User: The target is the sulfur reduction protein DsrE from Paenibacillus: MKKIAIIVHASEAELGRALHSLLYAKELHEAGHEVKVFFDGAGTVWVKKFEDPASDFNPLYKAVKNLGLIAGVCEYCAHAFGVKDEVRASGLTTIGERDGHLSVAQFIADDYQIMTL

The starting binder is a nanobody: QVQLVESGGGSVQAGGSLRLSCAASGNVRSLYVMGWFRQGPGKEREGVASILLKYDLPYYTDSVKGRFTISQDNAKNTIYLQMNSLKPEDTAMYFCAGALDPDAISLKPEDYDYWGRGTQVTVSS

Folding the sequences together gives this model.
Amino acid sequence: MKKIAIIVHASEAELGRALHSLLYAKELHEAGHEVKVFFDGAGTVWVKKFEDPASDFNPLYKAVKNLGLIAGVCEYCAHAFGVKDEVRASGLTTIGERDGHLSVAQFIADDYQIMTL
Amino acid sequence: QVQLVESGGGSVQAGGSLRLSCAASGNVRSLYVMGWFRQGPGKEREGVASILLKYDLPYYTDSVKGRFTISQDNAKNTIYLQMNSLKPEDTAMYFCAGALDPDAISLKPEDYDYWGRGTQVTVSS
């Protein structure tokens, strides 16, 4: 059993990478690993996009979310990319350190293997 | 090197159906995405549908949602486009395309590396 942090940075133009973050999370979870997905930087836009019921990928997103694998969204980045309201409506936890950024060093301290997409 | 060969084009009355096929040969394991594009008279080539091959995960342009279905047969290295409820505005040359980059799922033509010669679909009133 491994501990995996998947940090999503995929921009709005990188749908394939955003999808693979969800697909890898599901695959690793099914293999018996502890998986946490975090939306960071430009990747925070995907909370808004995937929460939309009209999205072709809403069902895949909901499957990952309902497994409890989405552990957080960078608070500062969600605000900066204009998706703060959508993140709040999603019910996902916002995560920040002193200035609202996601702390990569804490994942390392907690023995996570880090995957960025 | 990947070769793509489309088939199944033809003429049909509005409201009818056609099924397109695209057989891939060569280094087919390198492909992440295959898709269908179309180009009508005097128009730019536009995306229709794509599929992320490993996960059988389809994506569609809005104008075809609910009418067209992309699918695949892994054993034959072939994708299909089932086109139902066809309209005259679906008239176009239809192209199969393949891509080495998963971001091609979003149907931008510049993301596709391999192209077929196309098959004509004509929908009459």

Where do they meet?

Expert: The nanobody's CDR2 and CDR3 loops cover a largely hydrophobic, helical patch formed by target Leu15, Gly16, Leu19, His20, Leu23 and Phe57. Binder Asp103 and Lys65 form salt bridges with target Arg17 and Asp56, respectively. Numbering is sequential along each chain, not an antibody scheme. All structures and effects of replacements are computed, not measured.

User: As a first step, which way do L57A, P58G and P102A move binding?

Expert: Sharply downward, in the prediction. Binder Leu57 rests against target Leu19 and Phe57, and binder Pro102 against target Gly16 and His20. The variant has no reliable placement, perhaps because it gives up both packing surface and two loop-stiffening prolines.

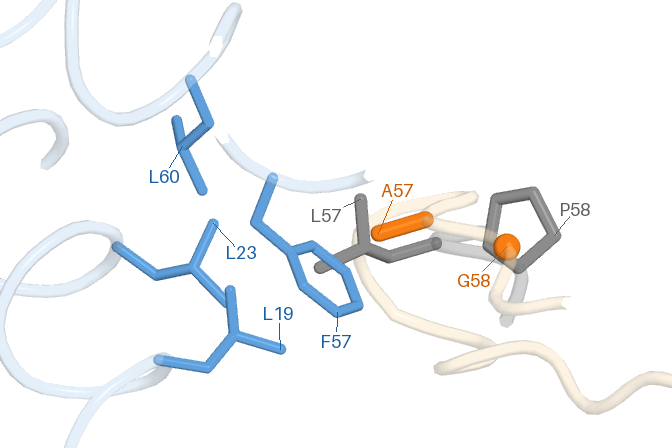
L57A and P58G near target Leu19 and Phe57, with old side chains gray, new ones orange and target residues blue. These views use one predicted model apiece and draw its polar contacts as dashes; some don't hold up in repeat predictions, and the text doesn't count them.

User: What is the expected outcome of L52I, L57P and K108V?

Expert: Probably much diminished binding, with no dependable pose. Originally, binder Leu52 meets target His20, while binder Lys108 grazes target Ala13. Proline at 57 may distort CDR2, though its effect isn't isolated.

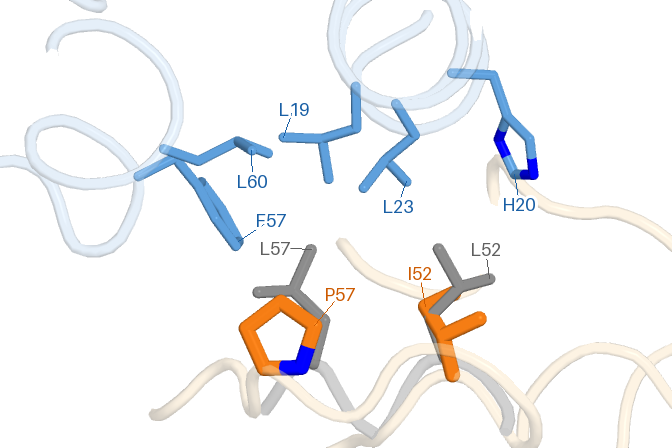
L57P and L52I, overlaid on the earlier pose, near target Leu19, His20 and Phe57.

User: Should Y55A, P102G and I105T go into affinity maturation?

Expert: No; they are predicted to undermine binding severely. Binder Tyr55 covers target Leu23, and binder Ile105 covers target Leu15 and Leu19. All three replacements remove hydrophobic surface, which may explain why no convincing complex emerges.

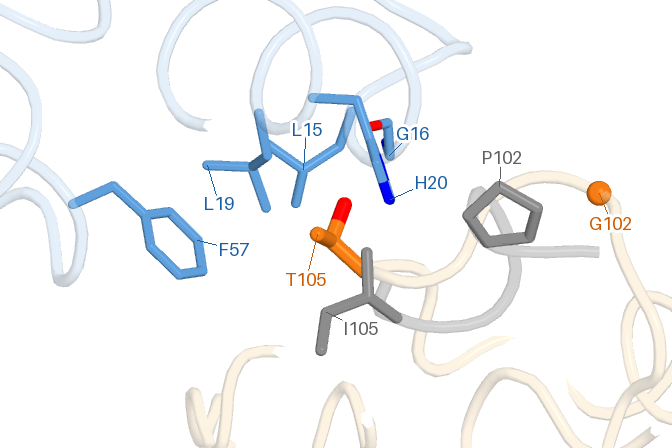
I105T and P102G, overlaid on the earlier pose, near target Leu15, Leu19 and His20.

User: Which direction does binding take with L57F, P102I and S106L?

Expert: Predicted binding deteriorates steeply, and the pose becomes uncertain. Binder Ser106 already touches target Leu15, and positions 57 and 102 also sit against the target, so the larger side chains may crowd the interface.

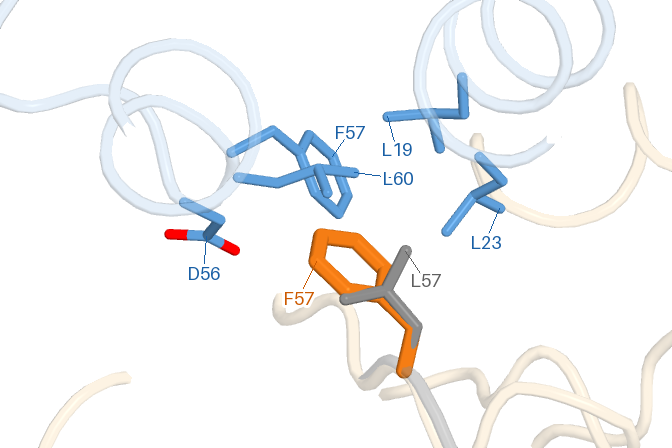
L57F, overlaid on the earlier pose, near target Leu19, Leu23 and Phe57.

User: What should I expect from P58R and P102M?

Expert: Improved binding is predicted, making this the best design so far. Binder Met102 keeps proline's contacts with target Gly16 and His20 and also reaches Arg17, which now packs against binder Asp103 too. Binder residue 58 only brushes the target before and after. Flexible methionine plausibly fills the space better, but the two replacements aren't tested separately.

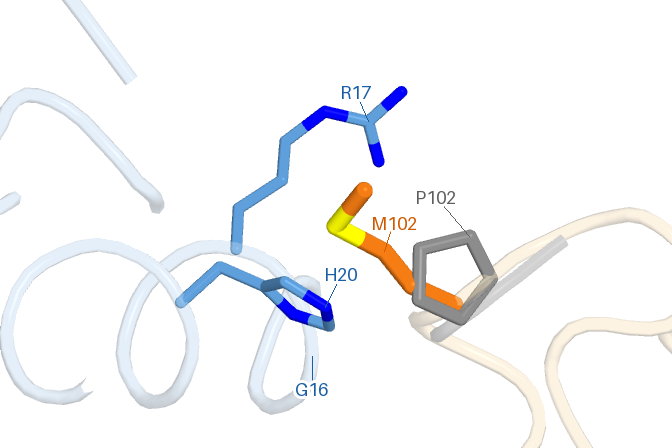
P102M beside target Gly16, Arg17 and His20.

User: Are Y32K, Y55L and I105V worth adding?

Expert: No; modelled binding suffers greatly, with no trustworthy pose. Beforehand, binder Tyr32 skims target His20, and binder Tyr55 packs against target Leu23 while hydrogen-bonding to Glu27. Leucine cannot make that bond, and valine at 105 may fall short of target Leu15 and Leu19.

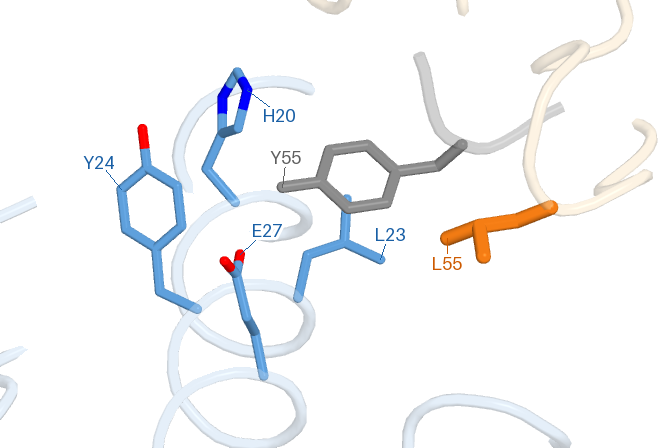
Y55L near target Leu23, Tyr24 and Glu27.

User: How does binding shift with Y55H, Y59K and S106A?

Expert: Upward in the prediction, so all three carry forward. Binder His55 keeps target Leu23 but lacks the Glu27 bond. Binder Lys59 keeps target Phe57 but leaves Asp56, and binder Ala106 stays on target Leu15. Elsewhere, binder Leu57 trades target Leu19 for Leu23, and binder Lys65 loses its salt bridge. These contacts don't explain the gain.

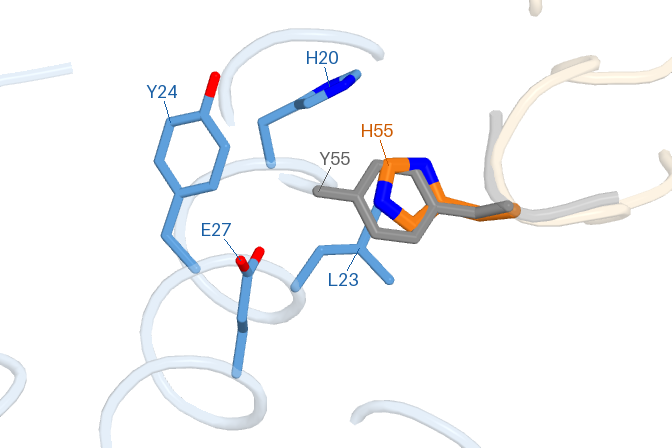
Y55H near target Leu23, Tyr24 and Glu27.

User: What is the likely result of H55E, D103S and I105M?

Expert: Much weaker predicted binding, without a settled pose. Besides pairing with target Arg17, binder Asp103 hydrogen-bonds to the backbone of target Gly16 and Arg17. Serine lacks its charge and reach, and glutamate at 55 may be a poor neighbour for target Leu23.

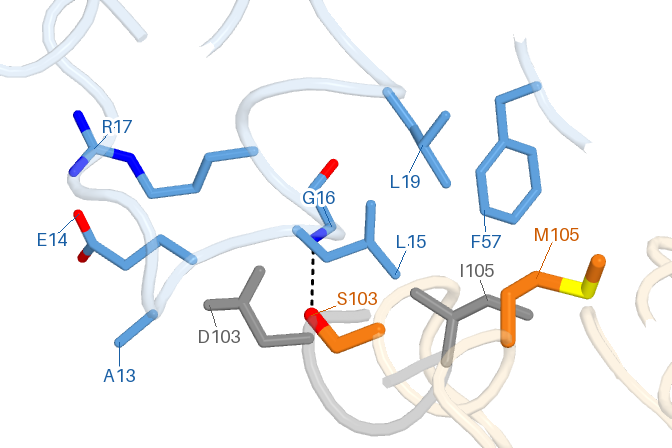
D103S and I105M near target Leu15, Gly16, Arg17 and Leu19.

User: Do Y32L and D103Q belong in the design?

Expert: No; they are expected to weaken binding greatly. Binder Gln103 hydrogen-bonds to the backbone of target Ala13, Leu15 and Gly16, but loses both links to Arg17. Binder Leu32 makes no lasting contact, while binder Lys65 regains target Asp56. This suggests aspartate's charge is valuable even near the negative target Glu14, although Y32L may contribute.

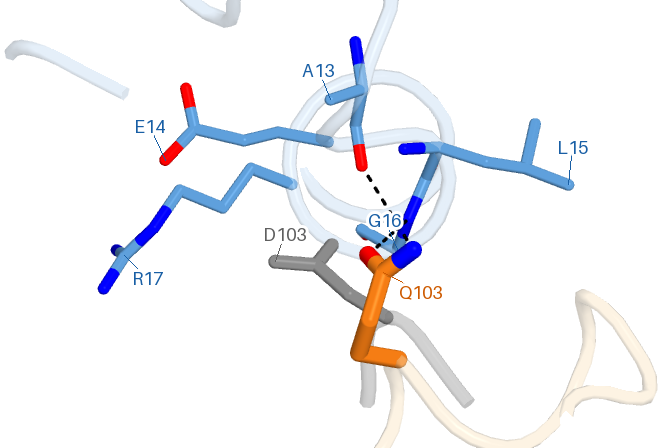
D103Q beside target Ala13 through Arg17.

User: Does binding rise or fall with H55Y, M102A and A106L?

Expert: It is predicted to fall sharply, leaving the placement unclear. Alanine probably cannot span target Gly16, Arg17 and His20 as binder Met102 does, and leucine at 106 may be too bulky against target Leu15.

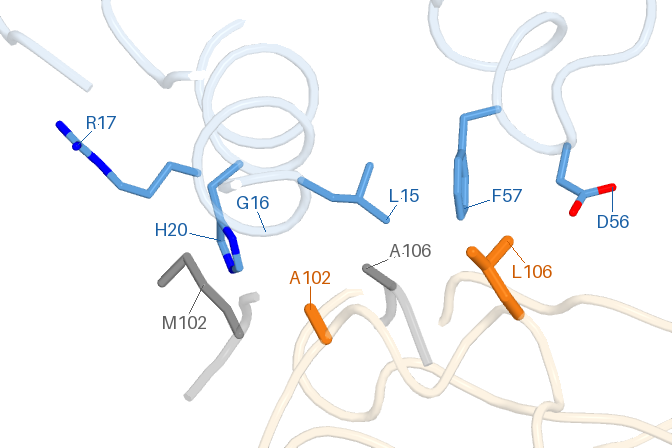
M102A and A106L near target Leu15, Arg17 and His20.

User: What is expected of H55W, M102D and D103T?

Expert: Probably greatly diminished binding; no credible complex is predicted. Aspartate puts a charge where binder Met102 packs against the target helix, while threonine cannot keep the salt bridge to target Arg17. A negative charge one position earlier seems no substitute, though bulky tryptophan could also matter.

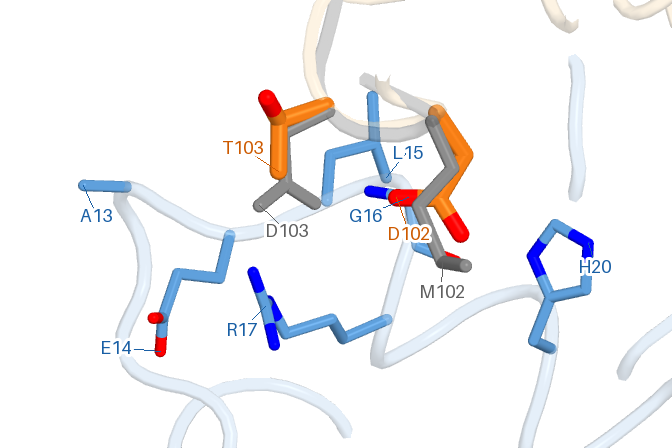
D103T and M102D, overlaid on the earlier pose, near target Glu14, Arg17 and His20.

User: Should L52N and H55F be taken forward?

Expert: No; computed binding drops steeply and the pose is unresolved. Binder Leu52 and His55 lie against target His20 and Leu23, respectively. Polar asparagine may pack poorly, or phenylalanine may fit badly; this step cannot separate the two.

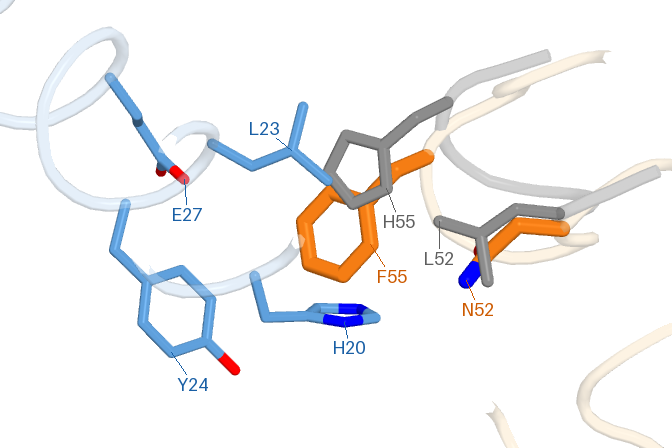
H55F and L52N near target His20 and Leu23.

User: Which way does binding go with I105V and A106D?

Expert: Far downward in the prediction, with no firm pose. Binder Ile105 and Ala106 both touch target Leu15. Shortening one and charging the other plausibly spoils that patch, since burying a carboxylate against leucine is costly.

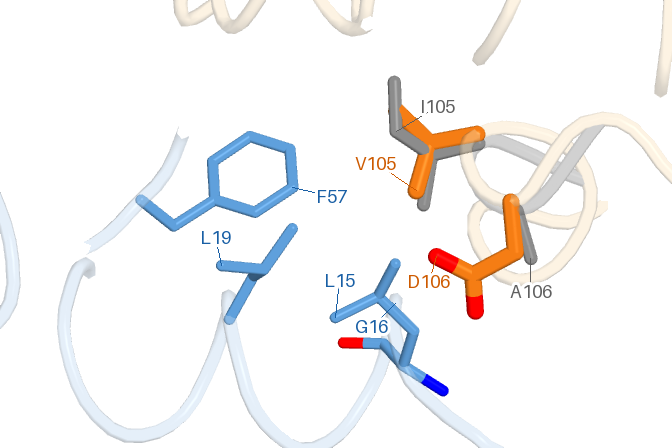
I105V and A106D, overlaid on the earlier pose, near target Leu15 and Leu19.

User: What is the outlook for Y32T, H55Y and K108L?

Expert: Diminished binding is expected. Binder Tyr55 contacts target Leu23 as histidine does, but binder residues 32 and 108 lose their faint touches on target His20 and Ala13. Such small changes don't clearly account for the decline.

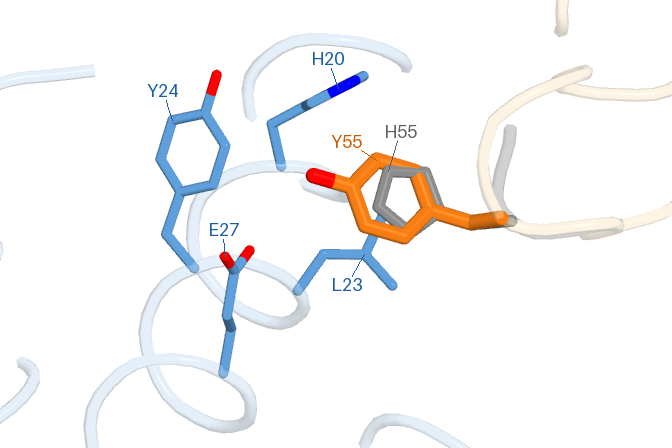
H55Y near target Leu23, Tyr24 and Glu27.

User: Would L57Q and K108T help affinity maturation?

Expert: No; they are predicted to undermine binding. Binder Gln57 keeps target Leu23 and gains Leu19 but loses Phe57. Binder Ile105 loses target Leu19, and binder Thr108 has no stable contact. The lost hydrophobic packing may outweigh a new contact between binder Lys59 and target Asp56.

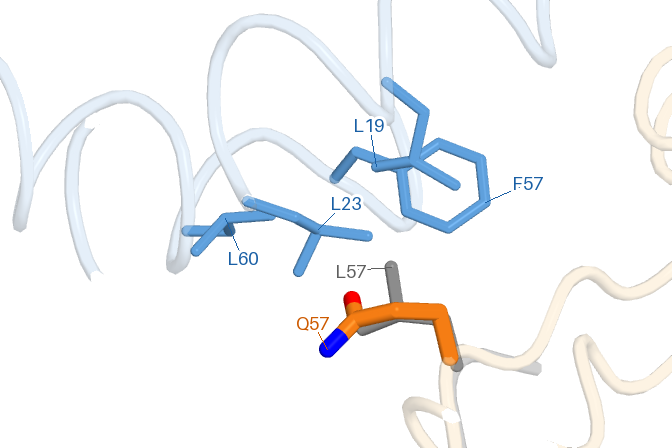
L57Q among target Leu19, Leu23, Phe57 and Leu60.

User: How does binding respond to Y32K, A99S and K108R?

Expert: Predicted binding improves, giving a new best design so far. Where lysine only grazes target Ala13, binder Arg108 packs against it and hydrogen-bonds to its backbone. Binder Lys65 also recovers its salt bridge with target Asp56. Arginine's longer reach is a plausible cause, though binder Lys32 and Ser99, neither in steady contact, could help indirectly.

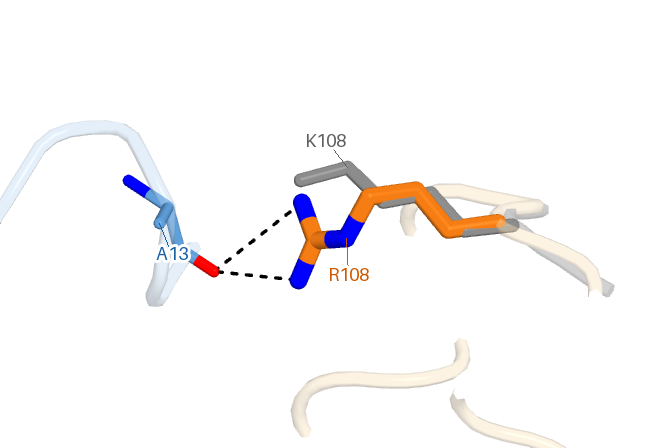
K108R beside target Ala13.

User: What outcome is expected for H55L and M102Y?

Expert: Probably much weaker binding, with no reliable pose predicted. Tyrosine's rigid ring may not fit where binder Met102 lies along target Gly16, Arg17 and His20. Leucine may also suit target Leu23 less well than binder His55 does.

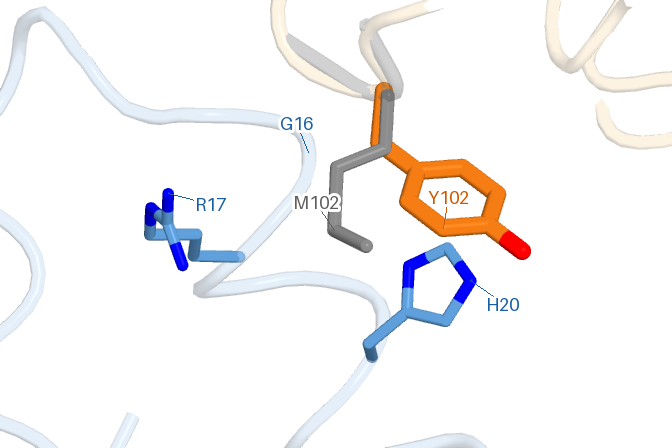
M102Y, overlaid on the earlier pose, beside target Gly16, Arg17 and His20.

User: Which design is best overall?

Expert: The one carrying Y32K, Y55H, P58R, Y59K, A99S, P102M, S106A and K108R. It has a confidently modelled interface and is predicted to bind far better than the start: QVQLVESGGGSVQAGGSLRLSCAASGNVRSLKVMGWFRQGPGKEREGVASILLKHDLRKYTDSVKGRFTISQDNAKNTIYLQMNSLKPEDTAMYFCAGSLDMDAIALRPEDYDYWGRGTQVTVSS

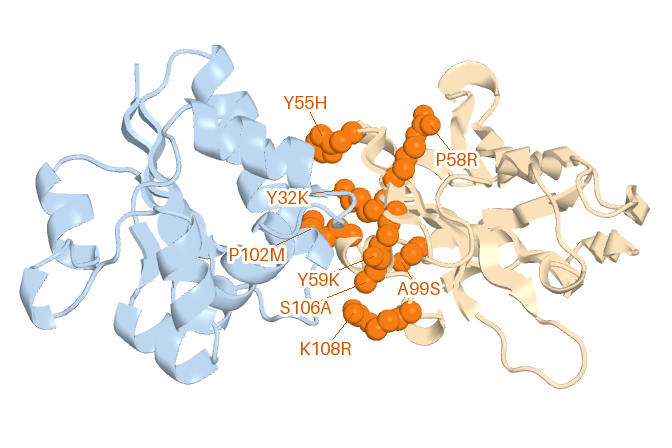
The final complex, with the target pale blue, the binder pale orange and side chains differing from the start as orange spheres.

User: What does this target want from a binder?

Expert: The predictions favor close hydrophobic packing with polar anchors. In CDR3, that means flexible Met102 along target Gly16, Arg17 and His20, and negative Asp103 engaging target Arg17 and the nearby backbone. Binder Ile105 and small Ala106 cover target Leu15, while binder Arg108 reaches the backbone of target Ala13.

In CDR2, they favor Leu52 on target His20, His55 on target Leu23, Leu57 across target Leu19, Leu23 and Phe57, and Lys59 on target Phe57. The binder's framework holds target Asp56 through Lys65 and the Tyr60 backbone.

They disfavor removing the charge at binder position 103, placing tiny, acidic or aromatic residues at 102, adding bulk or negative charge at 106, and replacing Leu52, Leu57 or Ile105. Because every step combines replacements, these individual preferences remain inferences.